# Reading a nanobody interface with a DUF3310 domain-containing protein

The target, a DUF3310 domain-containing protein: MTEKVSFKFSEDKILKELYDYISATYKGHYSTNQFQSTEFIIDCGHGEGFMLGNIIKYAQRYGKKNGLNRSDLLKVAHYAIMALHINQMQNENGEIDDANK

The starting nanobody: QVQLVESGGGMVQPGGSLRLSCAASGFTFSDSIMAWVRRAPGKGPEWVSTIFEDPSTIYYADSVKGRFTISRDNAKNTLYLQMNSLKPEDTALYYCARQYDDDDRPYLGTTIYWGQGTQVTVSS

This is the structural model for those sequences.
Amino acid sequence: MTEKVSFKFSEDKILKELYDYISATYKGHYSTNQFQSTEFIIDCGHGEGFMLGNIIKYAQRYGKKNGLNRSDLLKVAHYAIMALHINQMQNENGEIDDANK
Amino acid sequence: QVQLVESGGGMVQPGGSLRLSCAASGFTFSDSIMAWVRRAPGKGPEWVSTIFEDPSTIYYADSVKGRFTISRDNAKNTLYLQMNSLKPEDTALYYCARQYDDDDRPYLGTTIYWGQGTQVTVSS
Repeated sequence: MTEKVSFKFSEDKILKELYDYISATYKGHYSTNQFQSTEFIIDCGHGEGFMLGNIIKYAQRYGKKNGLNRSDLLKVAHYAIMALHINQMQNENGEIDDANK
Repeated sequence: QVQLVESGGGMVQPGGSLRLSCAASGFTFSDSIMAWVRRAPGKGPEWVSTIFEDPSTIYYADSVKGRFTISRDNAKNTLYLQMNSLKPEDTALYYCARQYDDDDRPYLGTTIYWGQGTQVTVSS
């Protein structure tokens, strides 16, 4: 058996925390008249600027509004994952393959 | 109590213009990301435009770039959408939307709250 990766900065535990955080956003917010913003924006196909804008917002907010609020960092990571998803969708459609030099 | 009240919709011919307004109350408007969302008959919601707390940070859907302009007046707690060069495809119920963060429940994700909407009909 190959040795497990020895994460120096608790990356495995933090990734699990992020997984749990994102999972929870699917369970409690979404009644018949409300949408999670990330799911909605991706369905519209125009979300990259929105995701990057929110990354900037929560990064700037960290250490100010509620101090060193861990949920601001989790939101940054969540929006970064959404931006990666949008990038992946563009590659699958061939939209950024050769044009993104 | 949070309220978002849209107005300014109506019937116009293709190529016409309308200006939508959204009166907001019950929250600190200047600290909120605001957006316009629309829903055409028989279709799901479509994001139109977003304006951040810094009003120079603005995003548009590709389908409306160059034709629509989002703006805000923080002194009046009002969001605007100027719609020019309207097309039949712009026919929809237009909603004012507020991006909300529940700081008391930080494990909840970001939520969009929207009002009742104002109808825009572009008939050829």

The site is mostly helical. The binder's framework rests on target Phe35 and Phe40, its CDR2 loop lies along Gly49 to Lys57, and its CDR3 loop reaches both Ser37 and a basic patch around Arg61 and Lys75. All structures and binding effects here are computed, and only experiments could confirm them.

Numbering runs sequentially along each chain, not by an antibody scheme. Swapped residues are always the binder's, and the partners they touch are the target's. Each design is built on and compared with the incumbent, the best so far.

## CDR2 and the basic patch

Q: Phe52 rests on target Gly53 and Asn54, while Gly109 grazes Tyr21 and Thr25. What follows from Phe52 to Asn with Gly109 to Ser?

A: The pair is predicted to be neutral, so the incumbent stays. In a shifted pose, Asn52 hydrogen bonds to the Gly53 backbone, and Ser109 has no lasting partner. The new bond and added packing elsewhere may offset the missing ring.

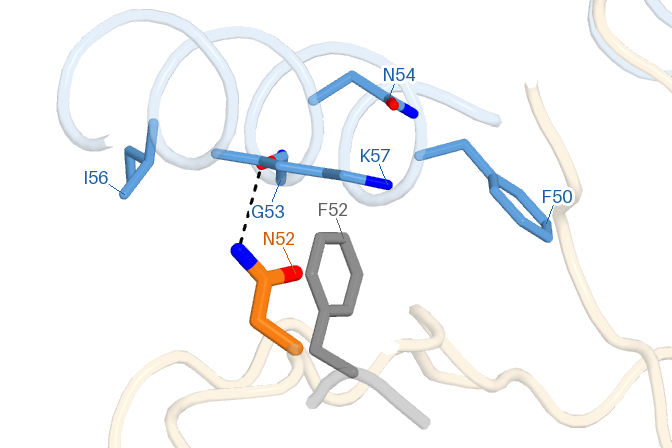
Phe52 to Asn near target Gly53 and Asn54, with the old side chain gray, the new one orange and target residues blue. Here and below, any dashes link polar atoms that lie close in one sampled model; the text counts only contacts that most of the models share.

Q: Beside Phe52, Glu53 forms a salt bridge with target Lys57, while Asp101 pairs with Arg61 and Lys75. What about Phe52 to Glu, Glu53 to Asp and Asp101 to Arg?

A: This design scores below the incumbent. No reliable pose emerges, so lost ring packing and charge repulsion are only possible explanations.

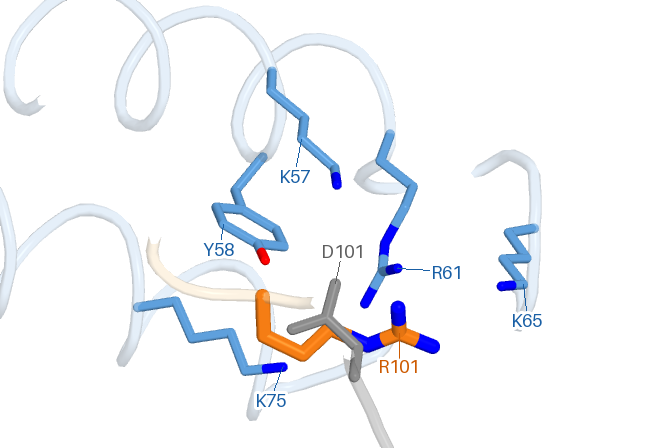
Asp101 to Arg, overlaid on the earlier pose, near target Lys57, Arg61 and Lys75.

## Around binder position 108

Q: Thr57 has no stable partner, Leu108 and Gly109 skim target Tyr21 and Thr25, and Leu108 also brushes Lys75. How do Thr57 to Ile, Leu108 to Ile and Gly109 to Thr fare?

A: The modelled interface improves greatly, and this becomes the incumbent. The pose shifts: Ile57 meets target Ile56, Thr109 grazes Tyr30 and Gln34, and Ile108 settles against Lys75, His78 and Tyr79, with a backbone hydrogen bond to Tyr30. Burying both isoleucines plausibly helps, though no swap is tested alone.

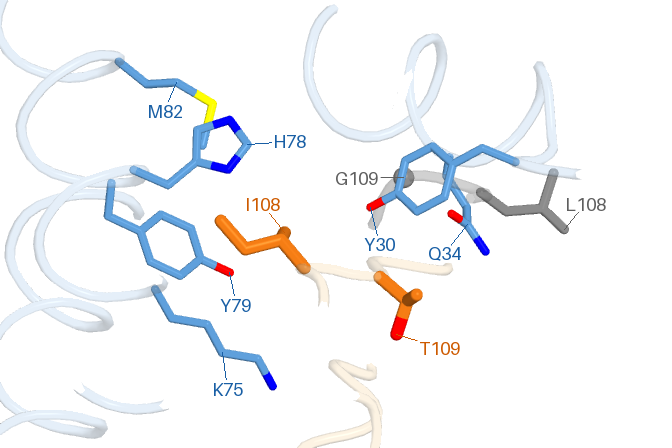
Leu108 to Ile and Gly109 to Thr near target Tyr30, His78 and Tyr79, with the old binder overlaid on the new pose.

Q: Ile33 brushes target Phe50 and Asn54, Asp104 pairs with Arg61, and Ile108 occupies its new seat. What do Ile33 to Tyr, Asp104 to Gln and Ile108 to Trp do?

A: They are expected to reduce affinity sharply. Tyr33 meets Phe50 and Trp108 reaches Tyr26 and Met82, but the pose moves, and binder positions 103 and 104 lose their salt bridges to Arg61. The extra bulk may displace the loop.

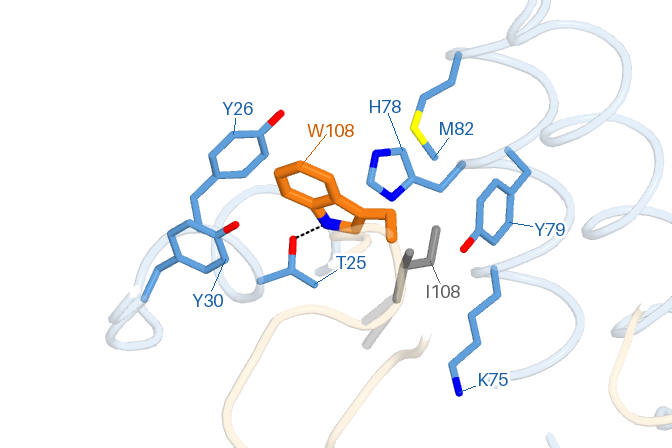
Ile108 to Trp among target Tyr26, His78, Tyr79 and Met82.

Q: Asp54 hydrogen bonds to target Gln60, and Tyr107, next to Ile108, lies on Tyr21, Ala24 and Thr25. What comes of Asp54 to Asn, Tyr107 to Leu and Ile108 to Leu?

A: The design is predicted to bind more weakly. Asn54 keeps the bond, but Leu107 moves to His78 and Leu108 makes only glancing contact. Leucine and isoleucine differ only in branching, so shape may matter here.

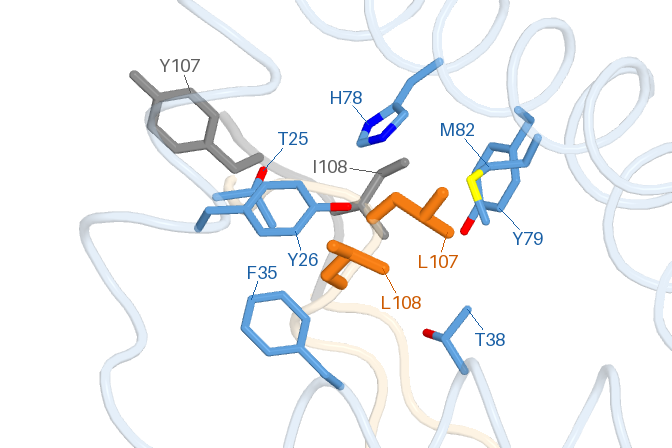
Ile108 to Leu and Tyr107 to Leu near target Thr25 and His78, with the old binder overlaid on the new pose.

Q: Asp103 pairs with target Arg61 and Lys65, while Ile33 and Ile108 sit as before. Where do Ile33 to Leu, Asp103 to Trp and Ile108 to Phe land?

A: They score far below the incumbent. In an altered pose, Leu33 meets Phe50, Trp103 leans on Arg61 and Asn66, and Phe108 keeps Lys75 but leaves His78 and Tyr79. Both large rings may fit poorly.

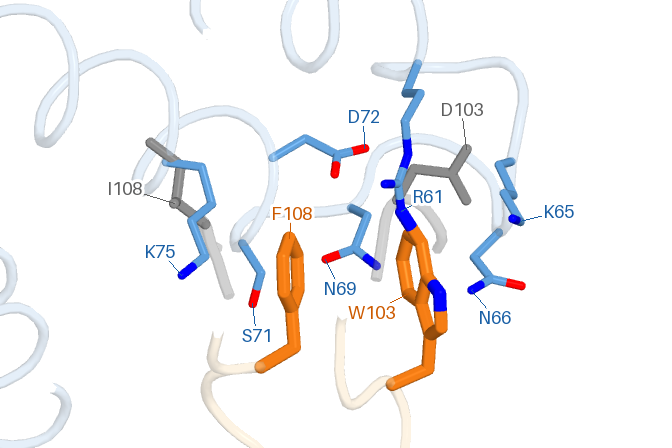
Ile108 to Phe and Asp103 to Trp near target Arg61, Asn66 and Lys75, with the old binder overlaid on the new pose.

Q: Ile33 and Thr109 touch the target lightly, whereas Ile108 fits against Lys75, His78 and Tyr79. What happens with Ile33 to Tyr, Ile108 to Ser and Thr109 to His?

A: The set is predicted to be strongly deleterious. Serine offers little nonpolar surface, but without a trustworthy pose the cause stays open.

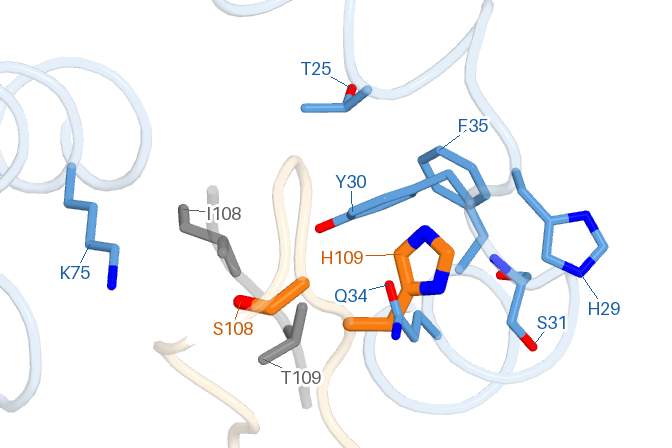
Ile108 to Ser and Thr109 to His, overlaid on the earlier pose, near target Tyr30, Gln34 and Lys75.

## Along the flanks of CDR3

Q: Gln99 lies on target Phe50, Asp101 hydrogen bonds to Tyr58 and Tyr79, and Arg105 makes a backbone hydrogen bond to Lys75. What about Gln99 to Ile, Asp101 to Val and Arg105 to Ser?

A: These swaps are expected to enhance affinity, and all are carried forward. Ile99 stays on Phe50, Val101 touches its neighbours lightly, and Ser105 keeps the backbone bond. Binder Phe52 also reaches Phe50, and Asp103 trades Lys65 for Lys57. A more hydrophobic cover over Phe50 may explain the gain.

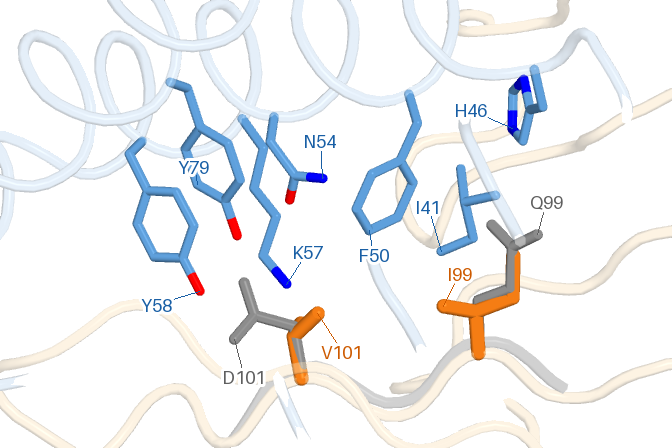
Asp101 to Val and Gln99 to Ile near target Phe50, Tyr58 and Tyr79.

Q: Pro106 has a backbone hydrogen bond to target Tyr21, Thr111 skims Gln34, and Ile112 covers Ser37, Phe40 and Ile41. How do Pro106 to Ala, Thr111 to Asn and Ile112 to Asn fare?

A: The modelled interface deteriorates severely. Contacts at 106 and 111 change little, while Asn112 bonds to the Ser37 backbone but abandons Phe40 and Ile41. A polar amide probably suits that oily patch poorly, and losing proline may loosen the loop.

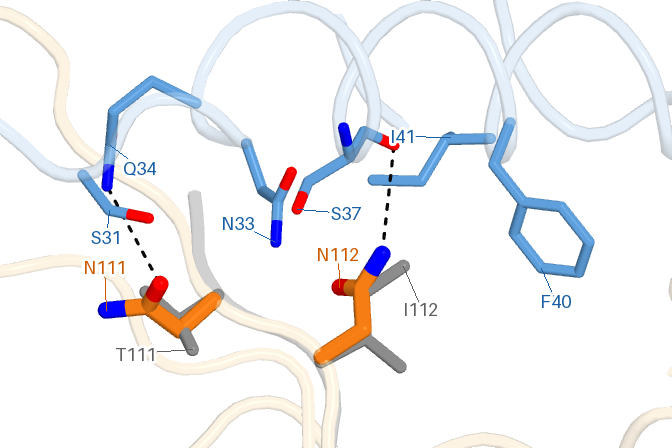
Ile112 to Asn and Thr111 to Asn beside target Ser37, Phe40 and Ile41.

Q: Ile33 grazes target Phe50, Asp103 pairs with Lys57 and Arg61, and Ile108 lies against Lys75, His78 and Tyr79. What follows from Ile33 to Thr, Asp103 to Glu and Ile108 to Ser?

A: The design scores below the incumbent. Glu103 preserves the salt bridges, but Thr33 has no steady partner and Ser108 hardly reaches the target. Lost packing and lost backbone bonds nearby seem likelier causes than charge.

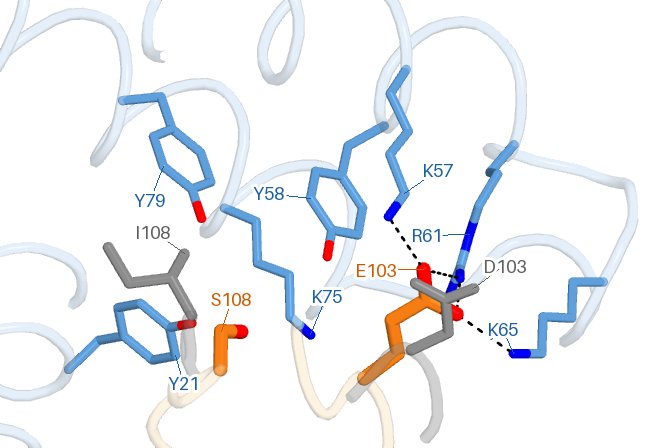
Asp103 to Glu and Ile108 to Ser near target Lys57, Arg61 and Lys75.

Q: Tyr59 covers target Gly49 and Gly53 and bonds to the latter's backbone, while Tyr107 and Ile108 hold their usual patches. What do Tyr59 to Asn, Tyr107 to Leu and Ile108 to Gln do?

A: Weaker binding is predicted. Asn59 touches His46 and Gly49, Leu107 turns to Phe35 and His78, and Gln108 only brushes His78. Glycines leave a flat helix surface that suits a ring, so losing Tyr59 may add to the CDR3 disruption.

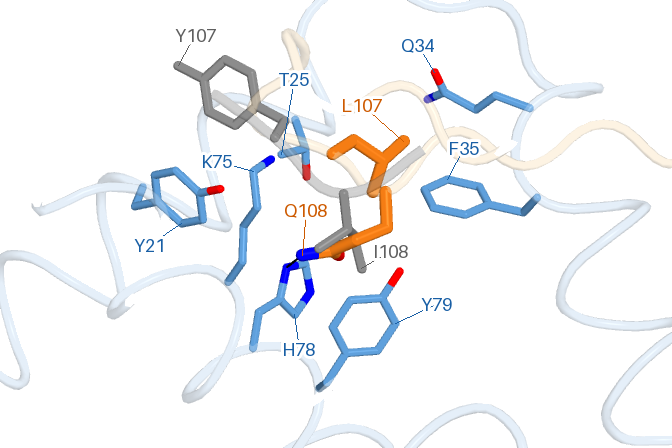
Ile108 to Gln and Tyr107 to Leu near target Tyr21, Phe35 and His78.

Q: Ile33 skims target Phe50, Ile99 presses on it, and Tyr107 spans Tyr21, Ala24 and Thr25. What comes of Ile33 to Ala, Ile99 to Tyr and Tyr107 to Met?

A: The combination is predicted to be deleterious. Ala33 falls out of contact, Tyr99 adds His46, and Met107 exchanges Tyr21 for Tyr30. Crowding at 99 or the missing ring at 107 could be responsible.

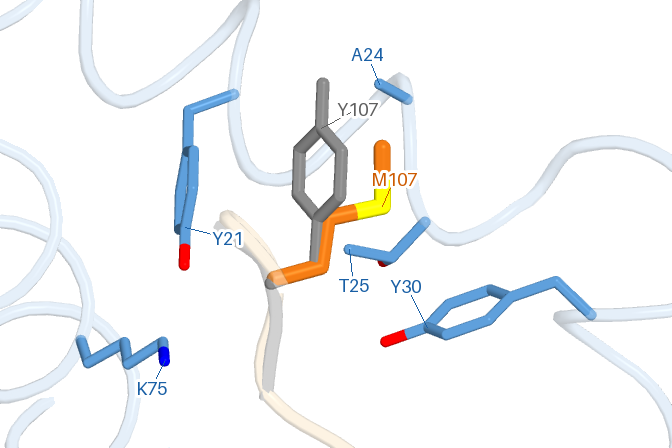
Tyr107 to Met among target Tyr21, Ala24, Thr25 and Tyr30.

Q: Thr109 grazes target Gln34 and Tyr79, while Thr110 touches Phe50 and makes backbone hydrogen bonds to Gln34 and Ser37. What about Thr109 to Gln with Thr110 to Leu?

A: The pair is expected to reduce affinity. Gln109 reaches Tyr30 and Leu110 adds Ile41, but the bond to Ser37 disappears. The added packing may not repay disturbing a snug, polar fit.

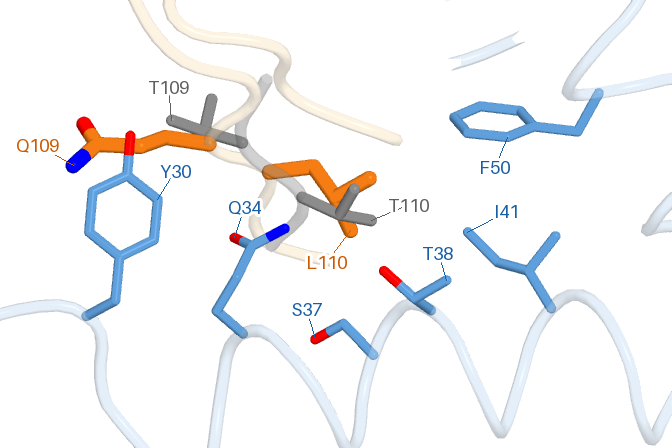
Thr110 to Leu and Thr109 to Gln near target Tyr30, Ser37 and Ile41.

## The target's central helix and the Tyr21 patch

Q: Binder Thr50 hydrogen bonds to target His46, and Tyr107 lies on the Tyr21 patch. Where do Thr50 to His and Tyr107 to Met land?

A: They score far below the incumbent. His50 contacts His46, Gly49 and Phe50 without the hydrogen bond, while Met107 keeps the tyrosine's partners. Crowding at 50 is plausible, but the contacts do not explain so large a drop.

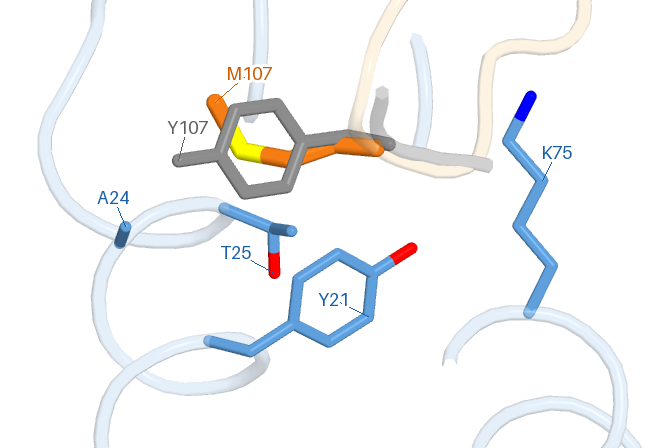
Tyr107 to Met beside target Tyr21, Ala24 and Thr25.

Q: Phe52, Ile99 and Thr110 all press on target Phe50. What happens with Phe52 to Leu, Ile99 to Val and Thr110 to Ser?

A: The design is predicted to bind much more weakly, and it yields no dependable pose. Every swap trims a side chain, so together they may leave Phe50 poorly covered.

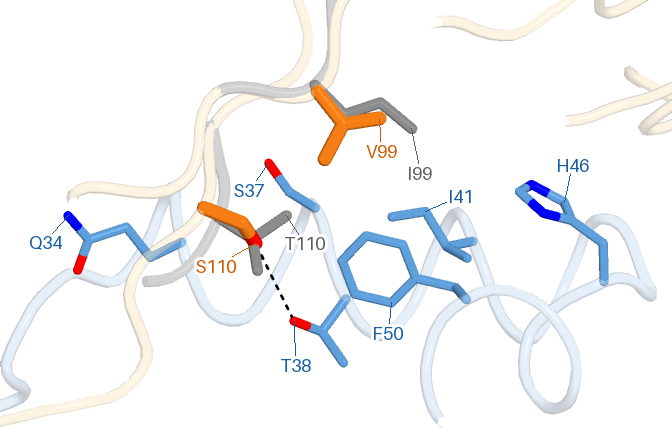
Thr110 to Ser and Ile99 to Val near target Ser37, Ile41 and Phe50.

Q: Ile57 meets target Ile56, Val101 skims Lys57 and Tyr58, and Tyr107 covers the Tyr21 patch. How do Ile57 to Phe, Val101 to Pro and Tyr107 to Glu fare?

A: The modelled interface deteriorates greatly. Phe57 keeps Ile56, Pro101 remains loosely engaged, and Glu107 loses Ala24. Binder Tyr59 and Thr110 also lose hydrogen bonds. Proline may distort the loop, and a carboxylate may be costly to bury where a ring lay.

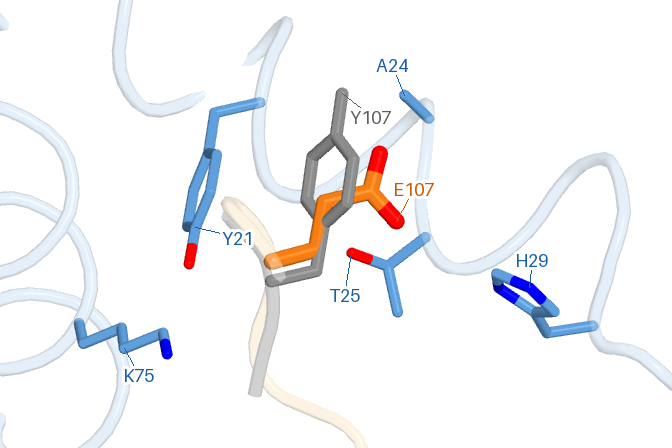
Tyr107 to Glu near target Tyr21, Ala24 and Thr25.

Q: Val101 makes only light contact, while Asp103 pairs with target Lys57 and Arg61 and bonds to Tyr58. What follows from Val101 to Asp with Asp103 to Arg?

A: The pair is predicted to be beneficial and gives a new incumbent. Asp101 takes over the Lys57 salt bridge and the Tyr58 bond. Arg103 lies along Lys57, with backbone hydrogen bonds to Arg61 and Lys75. The relocated acid and new packing may outweigh the repulsion between Arg103 and target Arg61.

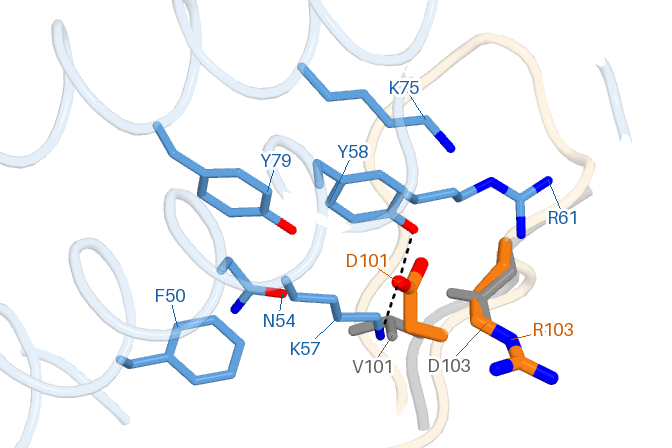
Asp103 to Arg and Val101 to Asp among target Lys57, Tyr58 and Arg61.

Q: Thr50 bonds to target His46, and Phe52 rests on Gly53, Asn54 and Lys57. What do Thr50 to Glu and Phe52 to Tyr do?

A: They are expected to reduce affinity. Both keep their partners, and Tyr52 adds a hydrogen bond to the Phe50 backbone. However, binder Tyr59 leaves Gly49 and Gly53, suggesting that the longer side chains dislodge a neighbour.

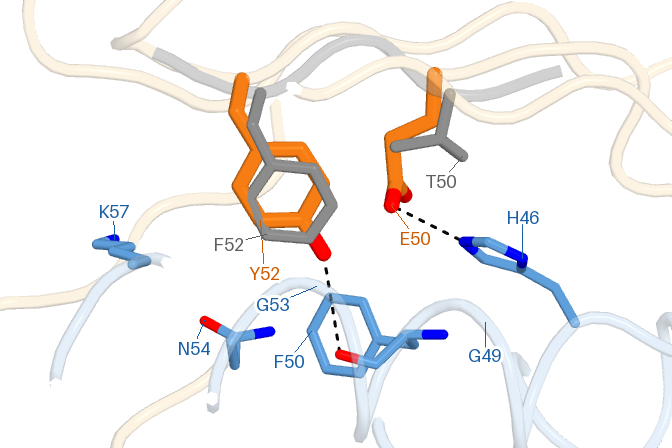
Phe52 to Tyr and Thr50 to Glu near target His46, Phe50 and Gly53.

Q: Tyr107 covers the Tyr21 patch, and Thr110 bonds to target Gln34 while touching Ser37 and Phe50. What about Tyr107 to Ser with Thr110 to Leu?

A: The design scores far below the incumbent. Ser107 bonds to Thr25 but leaves Tyr21 and Ala24, Leu110 trades its Gln34 bonds for a backbone bond to Ser37, and binder Ile108 slips off Lys75. The loop probably seats less well overall.

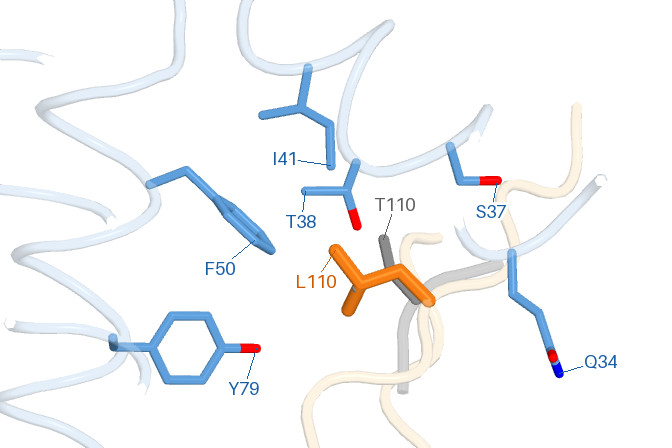
Thr110 to Leu among target Gln34, Ser37, Thr38 and Phe50.

## The whole interface

The best design is the incumbent formed by Val101 to Asp and Asp103 to Arg: QVQLVESGGGMVQPGGSLRLSCAASGFTFSDSIMAWVRRAPGKGPEWVSTIFEDPSIIYYADSVKGRFTISRDNAKNTLYLQMNSLKPEDTALYYCARIYDDRDSPYITTTIYWGQGTQVTVSS

It scores far above the start, and its interface is modelled with confidence. Its net swaps are Thr57 to Ile, Gln99 to Ile, Asp103 to Arg, Arg105 to Ser, Leu108 to Ile and Gly109 to Thr.

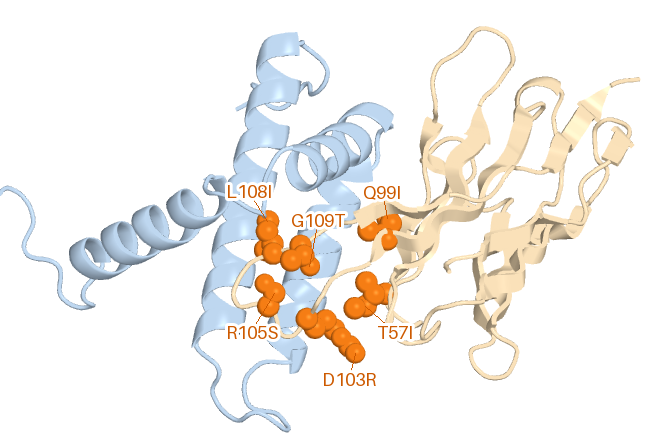
The final complex, with the target pale blue, the binder pale orange and side chains that differ from the start as orange spheres.

What does this target want? Because the swaps come in groups, each preference is an inference. The predictions favor branched hydrophobic side chains: Ile108 against target Lys75, His78, Tyr79 and Met82, Ile99 on Phe50, Ile112 on Ile41, and Ile57 on Ile56. They favor binder rings on the flatter surfaces, with Tyr107 over target Tyr21 and Ala24, and Tyr59 over Gly49 and Gly53. Binder Phe52 fits nearby, although one design tolerates asparagine there, and framework Pro45, Trp47 and Trp114 cover the target from Phe40 to His46.

For polar contacts, the predictions favor compact threonines at binder positions 50 and 110, bonding to target His46 and Gln34. They also favor acids within reach of target Lys57 and Arg61, supplied here by Asp101 and Asp104. They disfavor designs that replace Ile108 or Tyr107, enlarge positions 50 or 110, make position 112 polar, or trim the cover over target Phe50, even when new contacts appear.